Engineer: The target is an NAD(P)-dependent short-chain dehydrogenase from Armatimonas: MKEQTAYVTGADRGLGLGFTKALLERGFRVFAGEYGLDGAGLDTLAKTHGERLHRIALDVSCDRSVLRAADKLREHCEHLDLLINNAAILGDFTGSITDPLDFTLMQEVYNVNSLGPLRVAQSVFGHLTRGSLKKLVNISSEAGSMEQSRRTNRKLRYGYCMSKAALNVQTVILANHAHEHDIESYLFDPGWMRSFMHGTKNLKATQEPDDTAQTILATVLDRPHPGYLYMTHEGQRYDW

The starting nanobody is: EVQLVESGGGLVQAGGSLRLSCVASGISVYFNALAWYRQPPGNERDWVATIHREEIFYADSVKGRFTVSRDNAKNTLYLQMNSLEPEDTATYYCWDFDNNIWGQGTLVTVSS

This is the structural model for those sequences.
């Protein structure tokens, strides 16, 4: 079989870097979409993995950037086995209905978290149909679950929650069409990880991004599709 | 209305144990992401532990000594603190991540 290929967005830090590392270790050729905030992790991987790592400048909020990135990917392969839409931003994480809400920032969050994955998927959909593995992965959040927002009595995080709910709906729609091409779609809540969150308080998760990436990839690559779309990083069904 | 009320603090000798409680109203101790923080005298709040559904995480400084648990029927979160050290002296707070709501805190003093 041809060399297996993967495209990862938001690949220069956090969970995206974890995916990139894990995929390279599995022998994939990886196209790492980077926004350019911190290149140190990808610098290190390039030294170890050489030609199998392709770094591509990518702003998922920008139509032109996505198209240019897809053109660069096409220069190096005629197929894509795995797409991971991981790039995301948090926006205003603490505002409630009684606080001043920044609706311009909410549009930016929607543009990155919801429209971004759709732009990227559209730009490489043909390559996915020619792939052997035919895997499409969108990294969402429990924040996108309407049932979870109801159960928590949540009163804040409008922009982020709405953007992830929109990602969830568009993934359902995309999966219906992708299925006709034997593309299996996955929608993950990545859980808590060792990383900073924006806002008035920092949360420190003890779960490492590398471990989360390995767990998600085990579900996607090492097991049959579970028959449901929305799941925890461990592959358990999540409520919409 | 969302409220968190901590209790169980007090004075304890080094090596001793305490169990703190956080009674929650208006939210779910199972579905909400809840955390314990502590504020040592004259310092900022430090993260202690987080619990969300089946996931529990601890700060390195308390692993093995502190245990988070909950009673869903009473909608109460607990922090069992064993092998206490003077450095554990702080006001302990319960926090609801989903609503950014803090309790009033309960003071723990560990004497040497």
């Amino acid at each position: 079989m041809k060399e297996q290929t993967a495209y990862v967005t938001g690949a220069d830090r956090g969970l995206g870097l974890g995916f990139t590392k894990a995929l390279l270790e599995r022998g994939f050729r990886v196209f790492a979409g980077e926004y350019g905030l911190d290149g140190a992790g990808l610098d290190t991987l390039a030294k170890t993995h050489g030609e199998r790592l392709h770094r591509i400048a990518l702003d998922v909020s920008c139509d032109r950037s996505v198209l240019r990135a897809a053109d660069k990917l096409r220069e190096h392969c005629e197929h894509l086995d795995l797409l991971i839409n991981n790039a995301a931003i948090l926006g205003d994480f603490t505002g409630s209905i009684t606080d001043p809400l920044d609706f311009t920032l909410m549009q930016e969050v929607y543009n990155v978290n919801s429209l971004g994955p759709l732009r990227v998927a559209q730009s490489v959909f043909g390559h996915l149909t020619r792939g052997s593995l035919k895997k499409l992965v969108n990294i969402s959040s429990e924040a996108g679950s309407m049932e979870q927002s109801r159960r928590t009595n949540r009163k804040l995080r409008y922009g982020y929650c709405m953007s992830k709910a929109a990602l969830n709906v568009q993934t359902v729609i995309l999966a219906n069409h992708a299925h006709e091409h034997d593309i299996e779609s996955y929608l993950f809540d990545p859980g808590w990880m060792r990383s900073f969150m924006h806002g008035t308080k920092n949360l420190k998760a003890t779960q490492e991004p590398d471990d989360t990436a390995q767990t998600i990839l085990a579900t996607v690559l090492d097991r049959p599709h579970p028959g449901y779309l929305y799941m925890t990083h461990e592959g358990q069904r999540y409520d919409w | 209305e969302v409220q968190l009320v901590e209790s169980g603090g007090g004075l304890v000798q080094a090596g001793g144990s305490l169990r703190l409680s956080c009674v929650a109203s208006g939210i779910s101790v199972y579905f909400n992401a809840l955390a314990w923080y502590r504020q040592p005298p004259g310092n900022e709040r430090d993260w202690v532990a987080t619990i969300h559904r089946e996931e529990i995480f601890y700060a390195d400084s308390v692993k093995g000594r502190f245990t988070v648990s909950r009673d869903n029927a009473k909608n109460t979160l607990y922090l069992q603190m064993n092998s206490l050290e003077p450095e554990d002296t702080a006001t302990y707070y319960c926090w609801d991540f989903d609503n950014n709501i803090w309790g009033q805190g309960t003071l723990v003093t560990v004497s040497s």

Where do they meet?

Analyst: The nanobody's CDR1 lies along target Q148 to N153, CDR3 reaches target R154 and R157, and all three loops touch target W192. Numbering is sequential along each chain, not by an antibody scheme. All structures and outcomes here are computed, not measured.

Engineer: Can the variant with G26K and T50L out-bind the start?

Analyst: Yes, it is predicted to, and it becomes the current lead. In CDR2, threonine 50 has no steady partner, whereas leucine rests against target W192, plausibly a good hydrophobic match. CDR1 position 26 keeps its backbone hydrogen bond to target N153. The two replacements' contributions can't be separated.

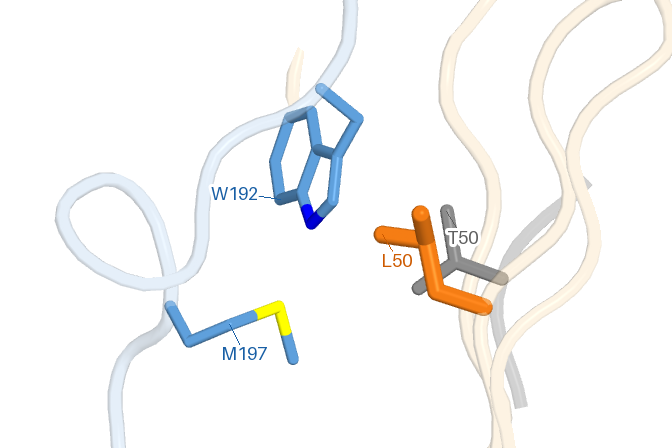
T50L beside target W192 and M197, with the old side chain gray, the new one orange and target residues blue. In every panel, a dashed line is a polar contact in that particular model; a bond that most other predictions lack is treated as absent in the text.

Engineer: Do F97Y and D98Q in CDR3 cost us any binding?

Analyst: No cost; predicted binding holds, and the current lead stays. Tyrosine keeps phenylalanine's contacts with target F93, R157 and W192. Glutamine gives up a salt bridge to target R154 but removes a negative charge near target E142, effects that may cancel.

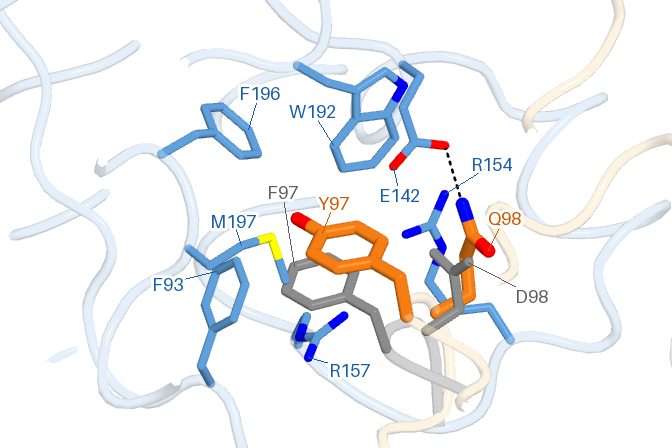
F97Y and D98Q among target F93, E142, R154, R157 and W192.

Engineer: Would F31W with F97Y tighten or loosen the grip?

Analyst: Neither, likely; the predicted tie leaves the current lead in place. In CDR1, tryptophan still leans on target R151, but binder positions 31 and 53 lose their hydrogen bonds to target Q148. Tyrosine again preserves the contacts at 97.

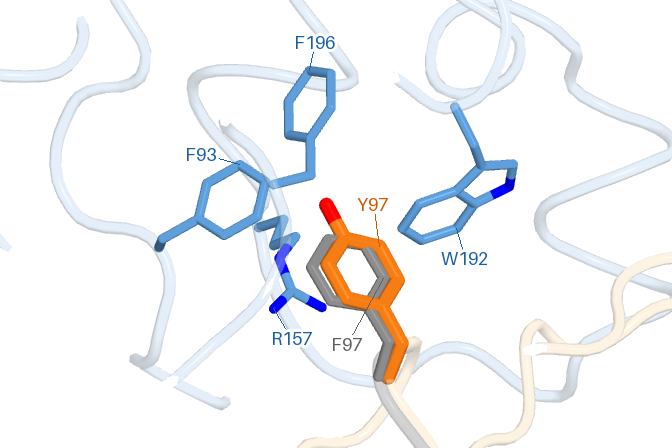
F97Y with target F93, R157, W192 and F196.

Engineer: Is binding better after I27M and N32E in CDR1, or not?

Analyst: Not. It's predicted to be far worse, with no reliable placement on the target. Binder I27 only grazes the surface, while N32 hydrogen-bonds to the backbone of target T152. A longer, charged glutamate may not fit there, though that is inference.

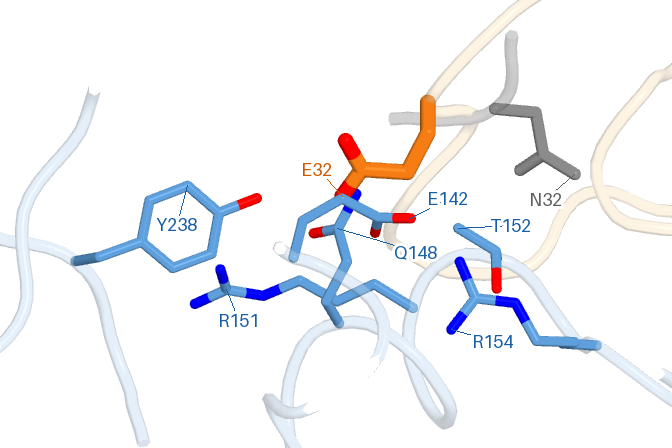
N32E laid onto the current lead's pose, near target E142, R151 and T152.

Engineer: Can the variant with L50F and F97L out-bind the current lead?

Analyst: No, it falls short in the predictions. Position 50 still meets target W192. Leucine 97 keeps that partner and reaches target H198, but leaves F93 and R157, perhaps for want of a flat ring. Binder E55 also loses its hydrogen bond to target H233.

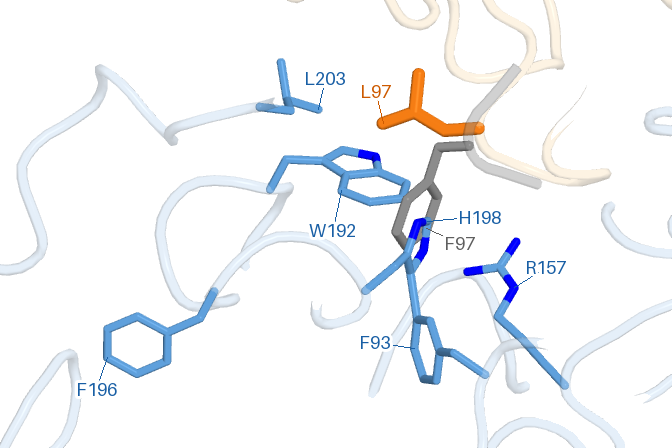
F97L with target F93, R157, W192 and H198.

Engineer: Do N32A and F97I cost us anything?

Analyst: Yes, much of the predicted binding is lost, and the modelled complex is too uncertain to read contacts from. Alanine has no amide to offer target T152, and isoleucine no ring for target F93 and R157. Either could matter.

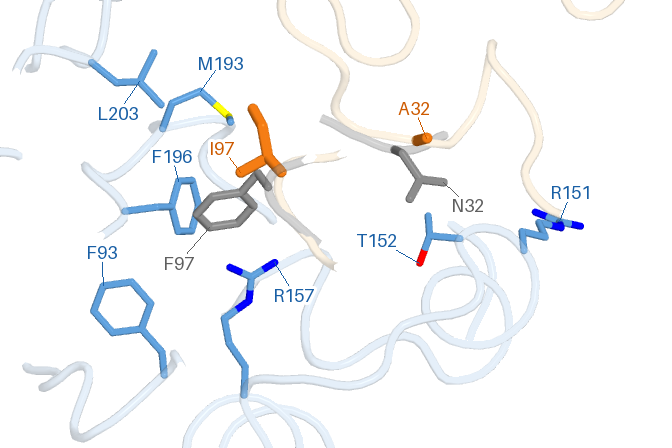
F97I and N32A with target F93, T152 and R157.

Engineer: Would F97D with D98L tighten or loosen the grip?

Analyst: Loosen it, by a large predicted margin. Aspartate 97 gains a salt bridge to target R157 and hydrogen bonds to S195 and H198, but abandons F93. Leucine 98 loses the bridge to target R154, and binder R53 its bond to target Q148. The new polar contacts apparently can't repay those losses.

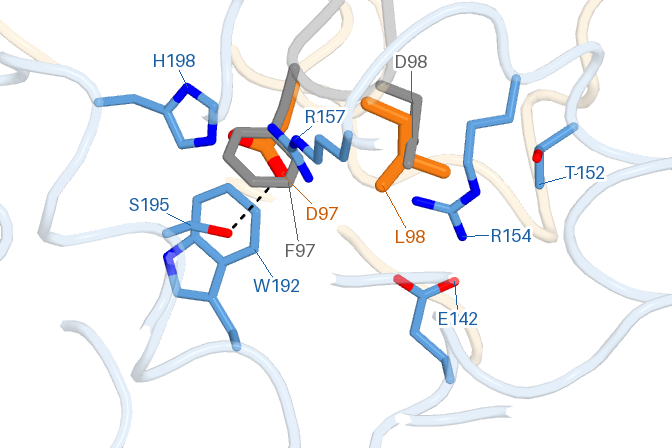
F97D and D98L with target R154, R157, S195 and H198.

Engineer: Is binding better after N32G and F97W, or not?

Analyst: Not. The prediction is far worse. Tryptophan retains the contacts at 97 and adds a hydrogen bond to the backbone of target F196, while glycine loses the bond to target T152 and hardly reaches it. That casts suspicion on position 32 without clearing the bulkier ring.

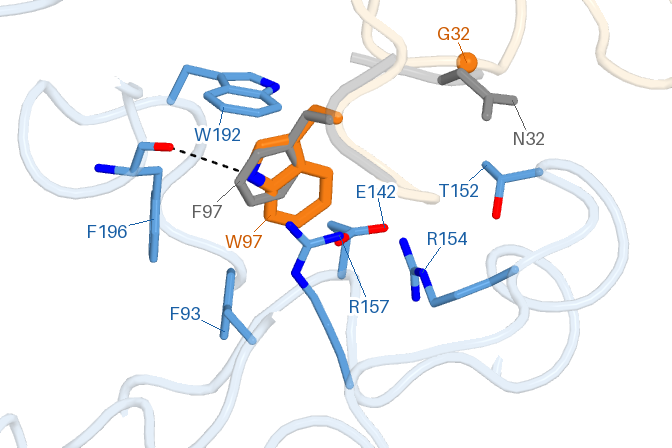
F97W and N32G with target F93, T152, W192 and F196.

Engineer: Can the variant with N32L and R53M out-bind the current lead?

Analyst: No, it is predicted to fall far short, and no trustworthy pose emerges. In the current lead, CDR2's R53 hydrogen-bonds to target Q148 and lies against Y238. Hydrophobic side chains presumably can't replace that bond or the one from binder N32.

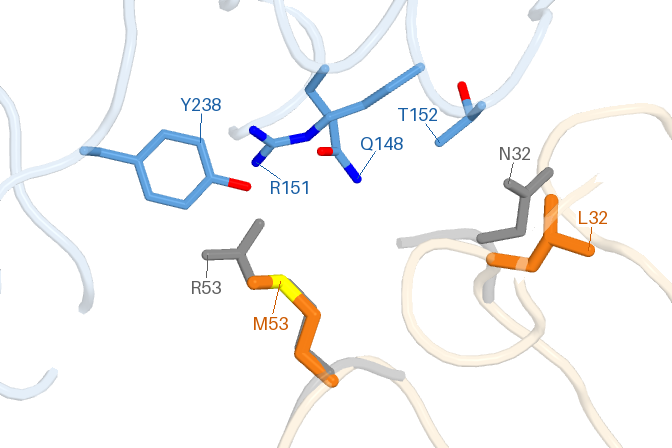
R53M and N32L with target Q148, T152 and Y238.

Engineer: Does F31Y with F97L cost us any binding?

Analyst: Yes, predicted binding drops. Tyrosine 31 keeps the backbone bond to target Q148 and the contact with R151. Leucine 97 again stops packing against target F93 and R157, and binder E55 again loses its bond to target H233. The repetition suggests that position 97 prefers a ring.

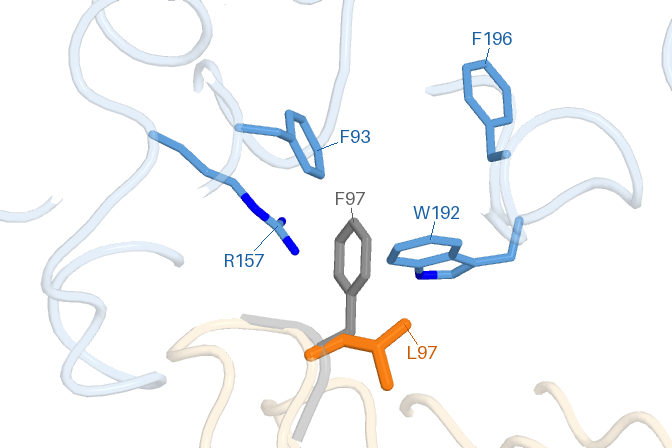
F97L beside target F93, R157, W192 and F196.

Engineer: Would L50V and H52V in CDR2 tighten or loosen the grip?

Analyst: Loosen it, the predictions say. Histidine 52 only brushes target E142 and Q148, whereas both valines touch target W192, and valine 50 adds M197. That packing doesn't explain the decline, though binder R53 losing its bond to target Q148 might.

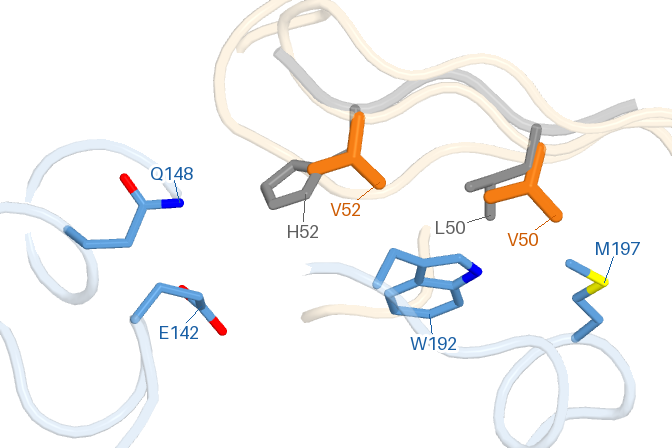
L50V and H52V with target E142, Q148, W192 and M197.

Engineer: Is binding better after F57V and D98Q, or not?

Analyst: Better, yes, as computed, and this becomes the current lead. CDR2 position 57 trades target W192 and E208 for M197. Glutamine 98 gives up the salt bridge to target R154 but hydrogen-bonds to E142, which aspartate probably repels. Binder framework residues E44 and D60 gain salt bridges to target K201 and R194, respectively. Since D98Q only ties when paired with F97Y, it can't take sole credit.

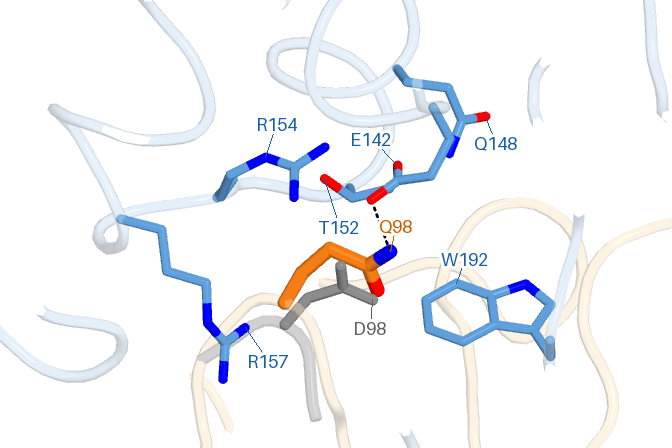
D98Q with target E142, T152 and R154.

Engineer: Can the variant with S28D and R53S out-bind this lead?

Analyst: No, its predicted binding falls far short. CDR1 position 28 skims target R151 either way. Serine 53, probably too short, loses arginine's hold on target Q148 and Y238, and binder H52 and E55 lose hydrogen bonds to target W192.

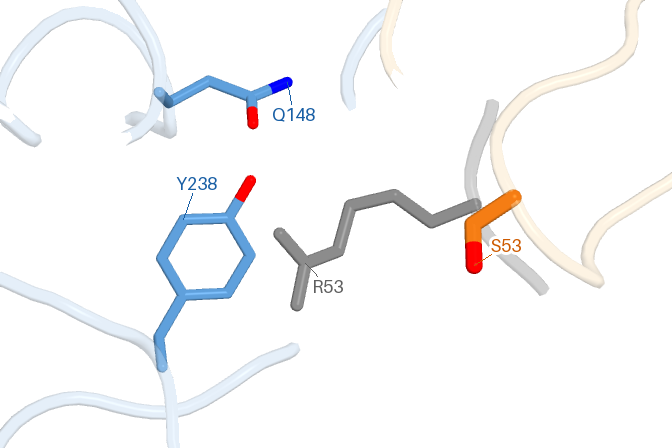
R53S with target Q148 and Y238.

Engineer: Do E55Q and F97Y cost us anything?

Analyst: No, the variant gains predicted binding and becomes the current lead. In CDR2, glutamine keeps the bond to the backbone of target W192 and rests against H233 instead of hydrogen-bonding to it. Tyrosine keeps the packing at 97 but loses the backbone bond to target R157. The earlier ties involving F97Y hint that removing the charge at 55 helps, but the contacts don't clearly explain the gain.

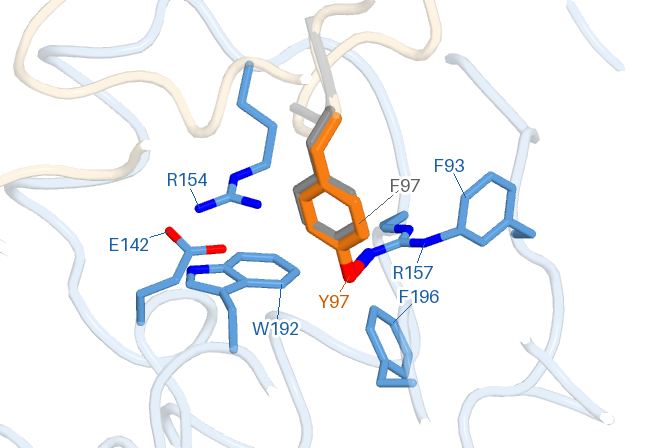
F97Y among target F93, R157, W192 and F196.

Engineer: Which design is best overall?

Analyst: That one, carrying G26K, T50L, E55Q, F57V, F97Y and D98Q. It has a confidently modelled interface and is predicted to bind far better than the start: EVQLVESGGGLVQAGGSLRLSCVASKISVYFNALAWYRQPPGNERDWVALIHREQIVYADSVKGRFTVSRDNAKNTLYLQMNSLEPEDTATYYCWDYQNNIWGQGTLVTVSS

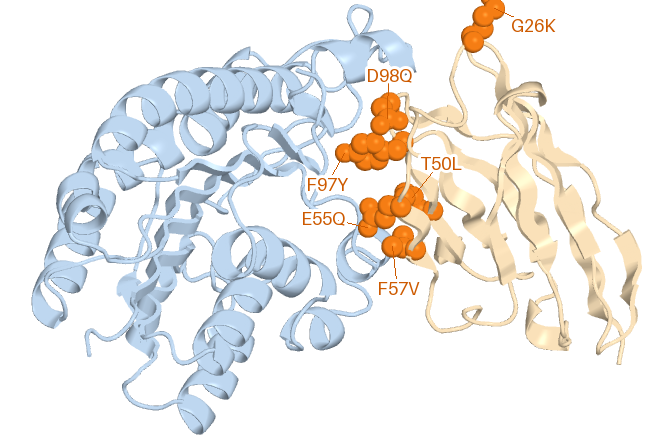
The whole final complex, target pale blue and binder pale orange, with side chains that differ from the start as orange spheres.

Engineer: So what does this target want from a binder?

Analyst: The predictions favor phenylalanine or tyrosine at binder position 97, against target F93, R157 and W192, with leucine 50 also covering W192. They favor keeping binder N32 for the backbone of target T152, and binder H52 and R53 for target Q148. Neutral glutamines at 55 and 98, alongside valine 57, suit the best design.

Replacements always come in pairs here, so these preferences are inferred. Still, every variant that replaces binder N32 or R53, or removes the aromatic ring at 97, is predicted to bind worse, making those the changes to avoid.